# Designing a nanobody against methylglyoxal reductase

The target is methylglyoxal reductase (acetol producing), also called 2,5-diketo-D-gluconic acid reductase B.

Target sequence: MTIPAFGVGTFRLTGQVVIDSVRNALDVGYRAIDTAQIYNNEAEVGQAIAESGIDRDALFITTKIWVDNYAKDKLIPSLQESLKKLRTDYVDLTLIHWPAPGNGVGVDEFMTALAEAKAQGLSRQIGISNFPIAETQAAMAAVGKDQIATNQIELSPYLQSPKLVSFLKQQNIAITSYMTLAYGKILKDKVINAIAQRHQATPAQVALAWALQSGFSVIPSSTKRENLASNLLAQQLTLTQADMAEIAGLDRGGREVSPDGLAARWDD

Starting nanobody, numbered sequentially: EVQLVESGGGLVQAGGSLRLSCVASGITIELDIMAWYRQPPGNERDWVATIWYNYTMYADSVKGRFTVSRDNAKNTLYLQMNSLEPEDTATYYCWDHFEKIWGQGTLVTVSS

A model of the two together, with the target as the first chain:
Amino acid sequence: MTIPAFGVGTFRLTGQVVIDSVRNALDVGYRAIDTAQIYNNEAEVGQAIAESGIDRDALFITTKIWVDNYAKDKLIPSLQESLKKLRTDYVDLTLIHWPAPGNGVGVDEFMTALAEAKAQGLSRQIGISNFPIAETQAAMAAVGKDQIATNQIELSPYLQSPKLVSFLKQQNIAITSYMTLAYGKILKDKVINAIAQRHQATPAQVALAWALQSGFSVIPSSTKRENLASNLLAQQLTLTQADMAEIAGLDRGGREVSPDGLAARWDD
Amino acid sequence: EVQLVESGGGLVQAGGSLRLSCVASGITIELDIMAWYRQPPGNERDWVATIWYNYTMYADSVKGRFTVSRDNAKNTLYLQMNSLEPEDTATYYCWDHFEKIWGQGTLVTVSS
Repeated sequence: MTIPAFGVGTFRLTGQVVIDSVRNALDVGYRAIDTAQIYNNEAEVGQAIAESGIDRDALFITTKIWVDNYAKDKLIPSLQESLKKLRTDYVDLTLIHWPAPGNGVGVDEFMTALAEAKAQGLSRQIGISNFPIAETQAAMAAVGKDQIATNQIELSPYLQSPKLVSFLKQQNIAITSYMTLAYGKILKDKVINAIAQRHQATPAQVALAWALQSGFSVIPSSTKRENLASNLLAQQLTLTQADMAEIAGLDRGGREVSPDGLAARWDD
Repeated sequence: EVQLVESGGGLVQAGGSLRLSCVASGITIELDIMAWYRQPPGNERDWVATIWYNYTMYADSVKGRFTVSRDNAKNTLYLQMNSLEPEDTATYYCWDHFEKIWGQGTLVTVSS
């Protein structure tokens, strides 16, 4: 089973807002949904899925284990609670959300517990998020690289992370991009807008197409149905080699998400 | 426009307590990664504590003495500081990680 190229993210969405967003995403054609334990929205995502009437086997659901639940005696019970909230017996993908190096639970312990959740059928695939090279290598040593379906990391035209991306591609570990629009900053970028004008597309579509053509899966979010639909059209946009070279020049280490206490040291 | 306004600083004797507040407007602090930093005189800003939803983290130098919390109804972040030491003397800043916005700071002076 492969990671879908295009899904809807739910970060920062809660309550009726996330119910409406997921409902609209499913209605316009999304079939992959990304959530996490820390988002405090898994129950609302489960409600929207249940109300949609779409067969569970047509959906790809991702959740993420929060750092409080990394211990071997906490991880599986916490995922079972996530499954109850999501109203399903399994998710398609479960990620370790952050390396959290000061957490007191080592990579061997939480990766082994995550692999056991997969063996029990609670998650069809497992992976990591926000893992730099050294931390990814430790996860690979713990469970084998073939067990790591993806590393979900921040990637945008302003943060292209060439060292980490090259490493993951060499290891055949899939890459999922979050914050592909750089917290909305790329919408005002002159280079991105010029490319968008040449293609009669939006700047969001250009950034998403860049990520897709770079080999990444994407999980953009929106509270607006028209933006959810418009973002899907990025899959129909083909950027030229010249476009991709212009976008490569925008890389500036513009990291939006690296909270002290959760993040490990980045390679890029 | 996003604003963060700190208050509650002042002069306190070693061993004492203070509670700092940071009132936020233009954002919903429950949805953001919020933090306290401090800048001792003549030094760089140092991380103190982070809160994201119900998860809290602390720098080693303040663990067990400081508690970060928030009141979502008032959109206010708090830092409860107990067992204060002269080394805790600094200007304390509230930080929104996603908006990249600092408050103006509030001065805490701990005398021996």

All structures here are computed, and every verdict on binding is a prediction drawn from a modeled interface, not a measurement.

## Contacts across the CDR loops

Trial 1. What does D32Y+Y55E do to the starting design, our baseline?

Result: Predicted affinity is lower. In CDR1, Tyr32 replaces a salt bridge to the target's Arg12 with hydrogen bonds to Arg12 and Tyr183. In CDR2, Tyr55 lay against the target's Trp66, Val67 and Asp68. Glu55 still reaches Trp66 but brings negative charge near Asp68, a plausible source of repulsion.

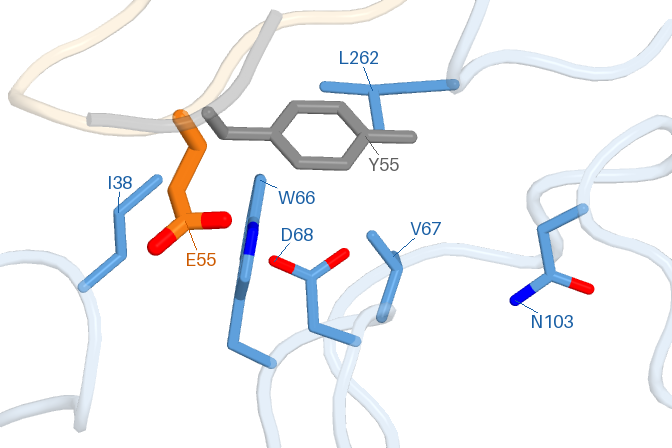
Y55E near target Trp66 and Asp68, with the old side chain gray, the new one orange and target residues blue. These views use one predicted model apiece and draw its polar contacts as dashes; only those that persist from model to model count as bonds in the text.

Trial 2. How does I33H+F98H fare?

Result: The design is predicted to bind far worse. His33 keeps the isoleucine's contact with target Pro259. In CDR3, Phe98 nestled among the target's Phe11, Met179, Tyr183 and Val257, whereas His98 retains only Tyr183 and adds Arg12. A smaller, more polar ring probably suits these greasy surroundings less well.

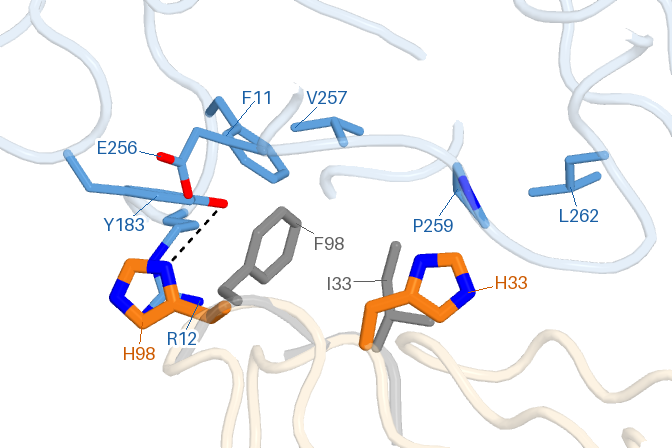
F98H and I33H with target Phe11, Tyr183, Val257 and Pro259.

Trial 3. What about Y55R+H97F?

Result: The pair is computed to be strongly unfavorable. No reliable bound arrangement emerges, so the new contacts are unknown. The changes remove both the Tyr55 ring and the His97 side chain, which hydrogen-bonded to the target backbone at Glu256 and Ser258.

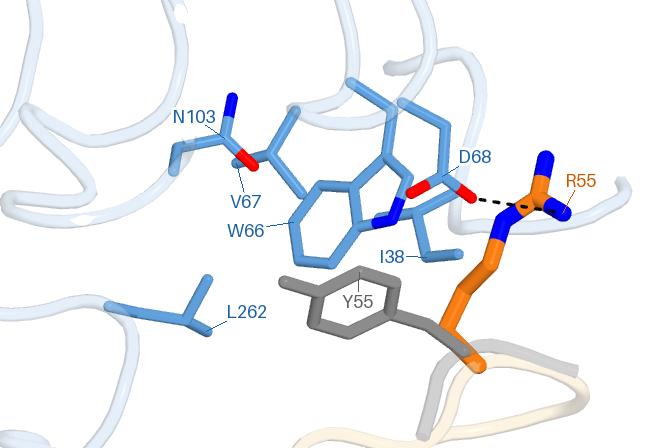
Y55R near target Trp66, Val67 and Asp68.

Trial 4. Where does M57N+E99T rank?

Result: It ranks lower. Met57 rested on the target's Gly261 and Leu262, while the shorter Asn57 only grazes that loop. Thr99 lacks the hydrogen bond that Glu99 made to target Tyr183. Either change could be responsible.

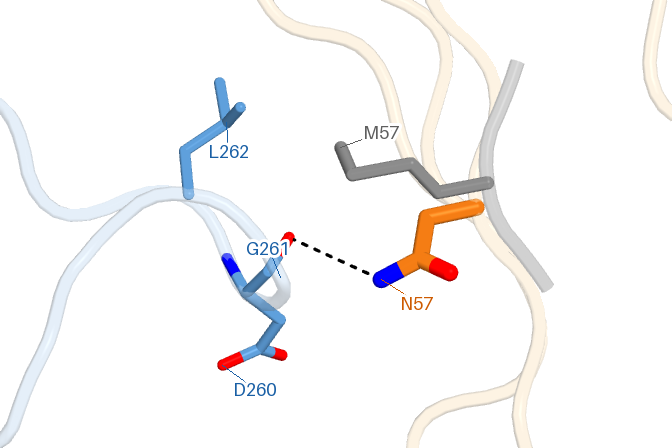
M57N beside target Asp260, Gly261 and Leu262.

Trial 5. What follows from Y55G+F98L?

Result: Predicted affinity is much lower, and the complex cannot be modeled with confidence. The binder gives up aromatic rings that faced the target's Trp66 and Phe11 respectively, so lost packing is a reasonable guess.

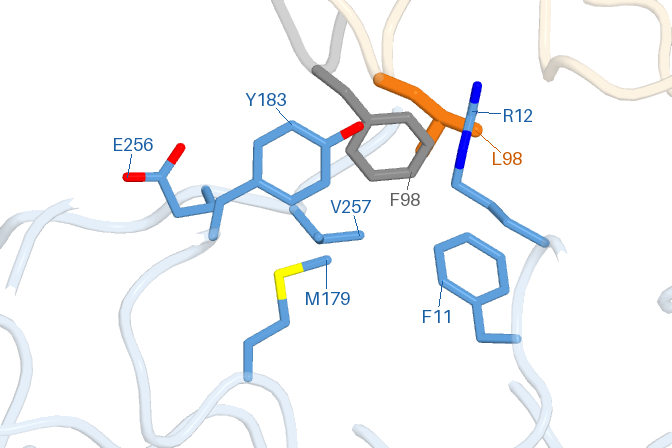
F98L among target Phe11, Met179, Tyr183 and Val257.

## The patch around target Ile38 and Trp66, and its neighbors

Trial 6. How does CDR2 respond to W52H+Y53L?

Result: The pair is predicted to be deleterious. His52 keeps the tryptophan's contacts with target Phe11 and Trp66, trading Leu262 for Ile38. Leu53 touches the target's Ile38 and Tyr39, just as Tyr53 did. Such similar contacts do not explain the drop.

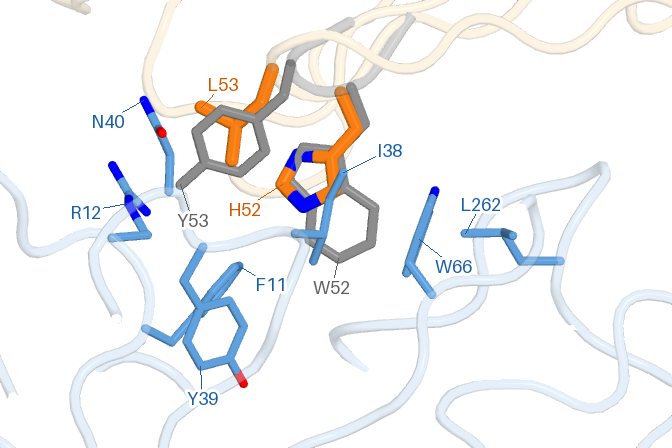
W52H and Y53L with target Phe11, Ile38, Tyr39 and Trp66.

Trial 7. What happens with L31D+Y53W?

Result: The combination is predicted to be neutral and is not kept. Asp31 forms a salt bridge with target Arg12, which Leu31 merely brushed. Trp53 leaves the target's Tyr39 for Thr14 and Asn40 and hydrogen-bonds to the Ile38 backbone. Meanwhile, binder Glu99 loses its bond to target Tyr183, so gains and losses may cancel.

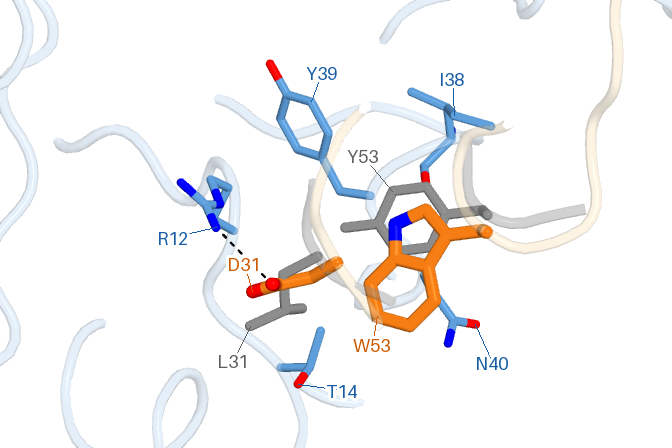
Y53W and L31D near target Arg12, Thr14, Ile38 and Asn40.

Trial 8. And Y55L+E99V?

Result: This design ranks far lower, with no trustworthy model of the complex. Leucine lacks the flat face that Tyr55 offered target Trp66, and valine's side chain cannot hydrogen-bond to target Tyr183. The two effects cannot be separated.

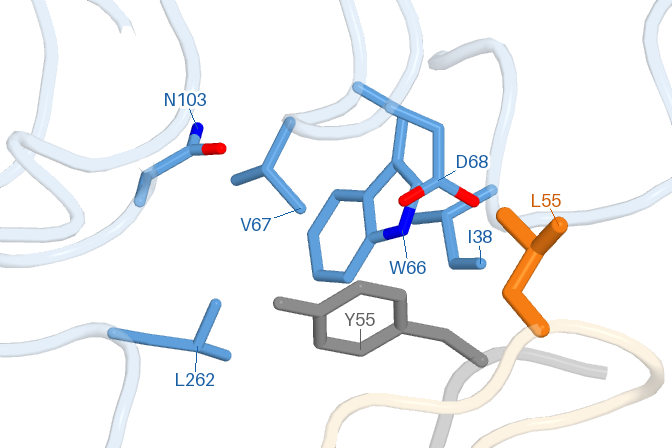
Y55L near target Trp66, Val67 and Asp68.

Trial 9. What does H97N do alone?

Result: Predicted affinity is about the same, so the baseline stays. Asn97 keeps the hydrogen bond to the target's Glu256 backbone but drops histidine's contacts along Val257 to Pro259. Binder Tyr53 picks up target Phe11 and the Arg12 backbone, which may compensate.

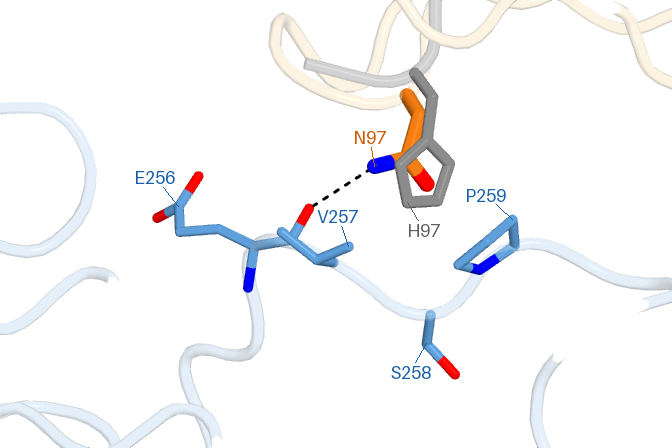
H97N beside target Glu256, Val257, Ser258 and Pro259.

Trial 10. How does Y55W compare?

Result: It is predicted to bind better and becomes the baseline. Like tyrosine, Trp55 lies against the target's Trp66 and Val67. It also hydrogen-bonds to Asp68 and reaches Leu262, which binder Met57 no longer touches. The broader ring probably covers this largely hydrophobic patch more fully.

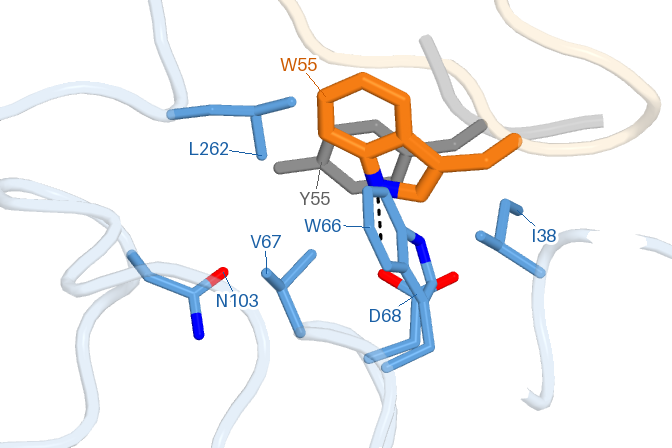
Y55W with target Trp66, Val67, Asp68 and Leu262.

Trial 11. What is the effect of L31F?

Result: The change is predicted to be neutral and is left behind. In this baseline, Leu31 leans on target Arg12 and hydrogen-bonds to it through the binder's backbone. Phe31 adds contact with target Thr14 but loses that bond, apparently an even trade.

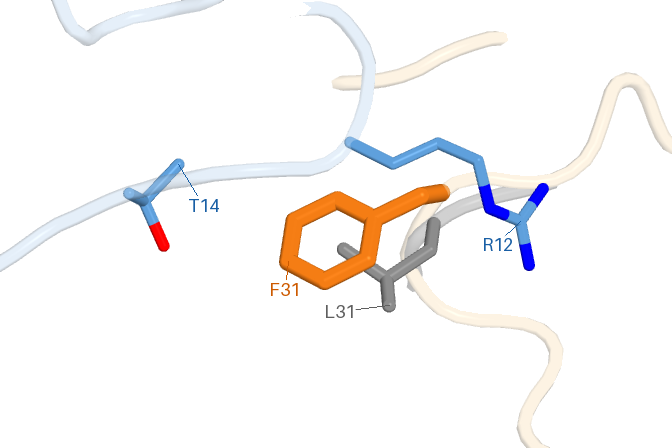
L31F beside target Arg12 and Thr14.

Trial 12. Where does Y53H+W55L leave the design?

Result: Predicted affinity is far lower. His53 loses target Tyr39 and scarcely reaches Ile38, while Leu55 keeps only Trp66 from tryptophan's patch. The binder's Asp32 salt bridge and Glu99 hydrogen bond also vanish. Shrinking both side chains may loosen the wider interface.

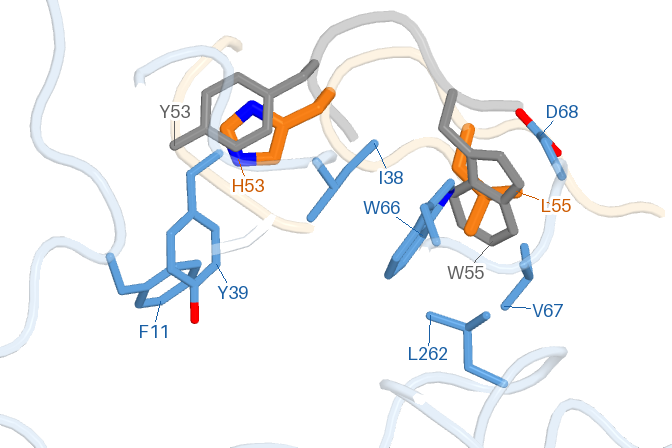
W55L and Y53H near target Ile38, Tyr39, Trp66 and Leu262.

Trial 13. What comes of W52L+H97N?

Result: The pair is computed to be favorable, and both changes enter the baseline. Leu52 holds on to the target's Ile38 and Trp66 but gives up Phe11 and Tyr39, and binder Tyr53 now meets Phe11. Asn97 again bonds to the target's Glu256 backbone. H97N alone was neutral, which points toward Leu52, perhaps as an easier fit near Trp55. However, that test used an earlier baseline.

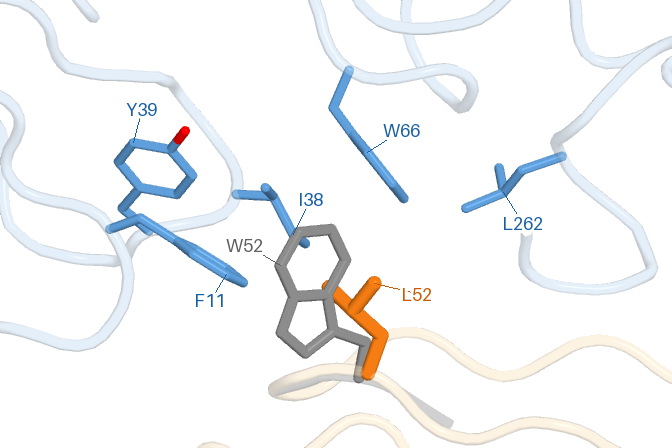
W52L among target Phe11, Ile38, Tyr39 and Trp66.

## Target Arg12 and the CDR2 contacts

Trial 14. How does D32N+N54S rank?

Result: It ranks lower. Asn32 turns the salt bridge with target Arg12 into a hydrogen bond, and binder Leu31 loses its backbone bond to that arginine. Asn54 was only marginally in touch with target Ile38 and Asn40, and Ser54 just skims Ile38. The cost could come from either site.

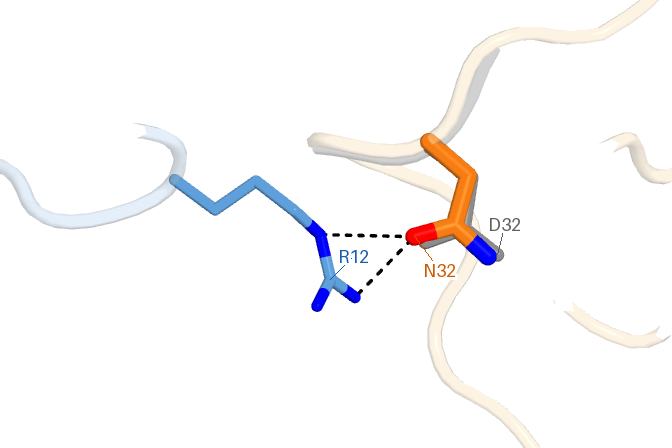
D32N facing target Arg12.

Trial 15. What about I33L+L52S?

Result: This pair is predicted to be strongly deleterious. Leu33 still rests on target Pro259, but Ser52 makes no lasting contact where leucine met the target's Ile38 and Trp66. Binder Tyr53 slips off target Ile38 and Tyr39, and the Asp32 salt bridge breaks. A small polar residue at 52 may leave CDR2 poorly supported.

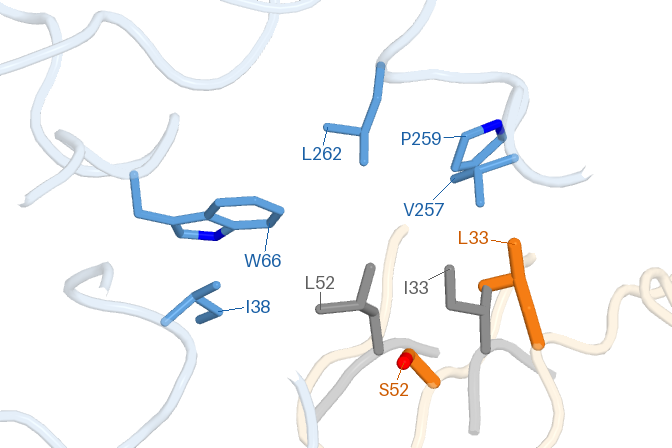
I33L and L52S near target Ile38, Trp66 and Pro259.

Trial 16. What does D32N+M57G do?

Result: Predicted affinity is higher, and both changes are kept. Asn32 again swaps the salt bridge for a hydrogen bond to target Arg12. Met57 had only a glancing contact left with target Gly261, and Gly57 has no steady one. Binder Asn54 gains a hydrogen bond to target Asn40, while Phe98 loses the target's Met179 and Val257.

These contacts do not clearly explain the gain. Glycine might let CDR2 settle differently, but neither change was tried alone, and D32N ranked lower when paired with N54S.

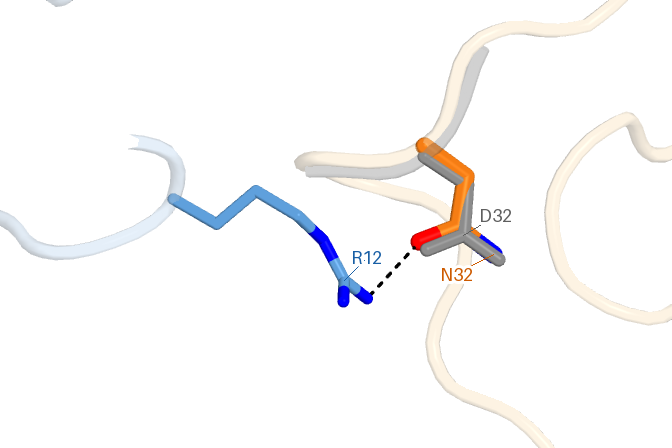
D32N beside target Arg12.

## The interface as a whole

The best design carries D32N+W52L+Y55W+M57G+H97N. It is predicted to bind far better than the start, and its interface is modeled with confidence.

Final sequence: EVQLVESGGGLVQAGGSLRLSCVASGITIELNIMAWYRQPPGNERDWVATILYNWTGYADSVKGRFTVSRDNAKNTLYLQMNSLEPEDTATYYCWDNFEKIWGQGTLVTVSS

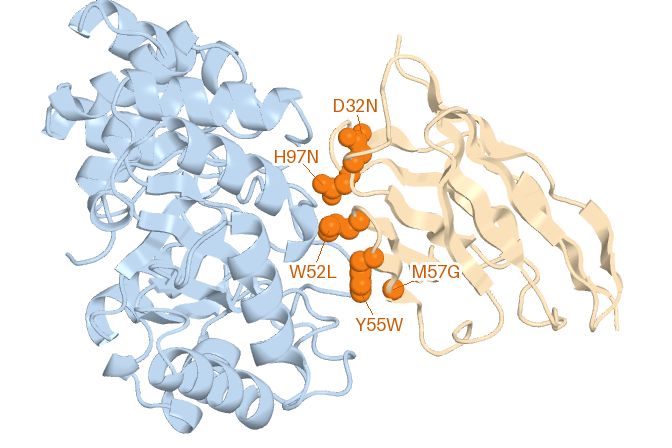
The final complex, with the target pale blue, the binder pale orange and side chains that differ from the start as orange spheres.

The predictions favor a large aromatic at binder position 55, covering the target's Trp66, Val67 and Leu262. Tryptophan there is the only gain traced to a single change. Nearby, they favor a compact hydrophobic Leu52 against target Ile38 and Trp66, and a large ring at 53 against Ile38. Phe98 remains in every baseline and ends up against the target's Phe11, Arg12 and Tyr183.

Polar partners suit the rest. Asn32 hydrogen-bonds to target Arg12, where a salt bridge appears optional. Asn54 pairs with target Asn40, and Asn97 and Lys100 engage Glu256. Along the target's Pro259 to Gly261, binder Ile33 and the framework's Trp47 supply packing, while Tyr37 and Thr50 hydrogen-bond to Asp260. Position 31 tolerates varied side chains, and 57 can do without one.

The predictions argue against Glu, Arg, Gly or Leu at 55, His or Ser at 52, Leu or His at 53, and His or Leu at 98. Each was tried alongside another change, so these warnings are less certain than the case for Trp55.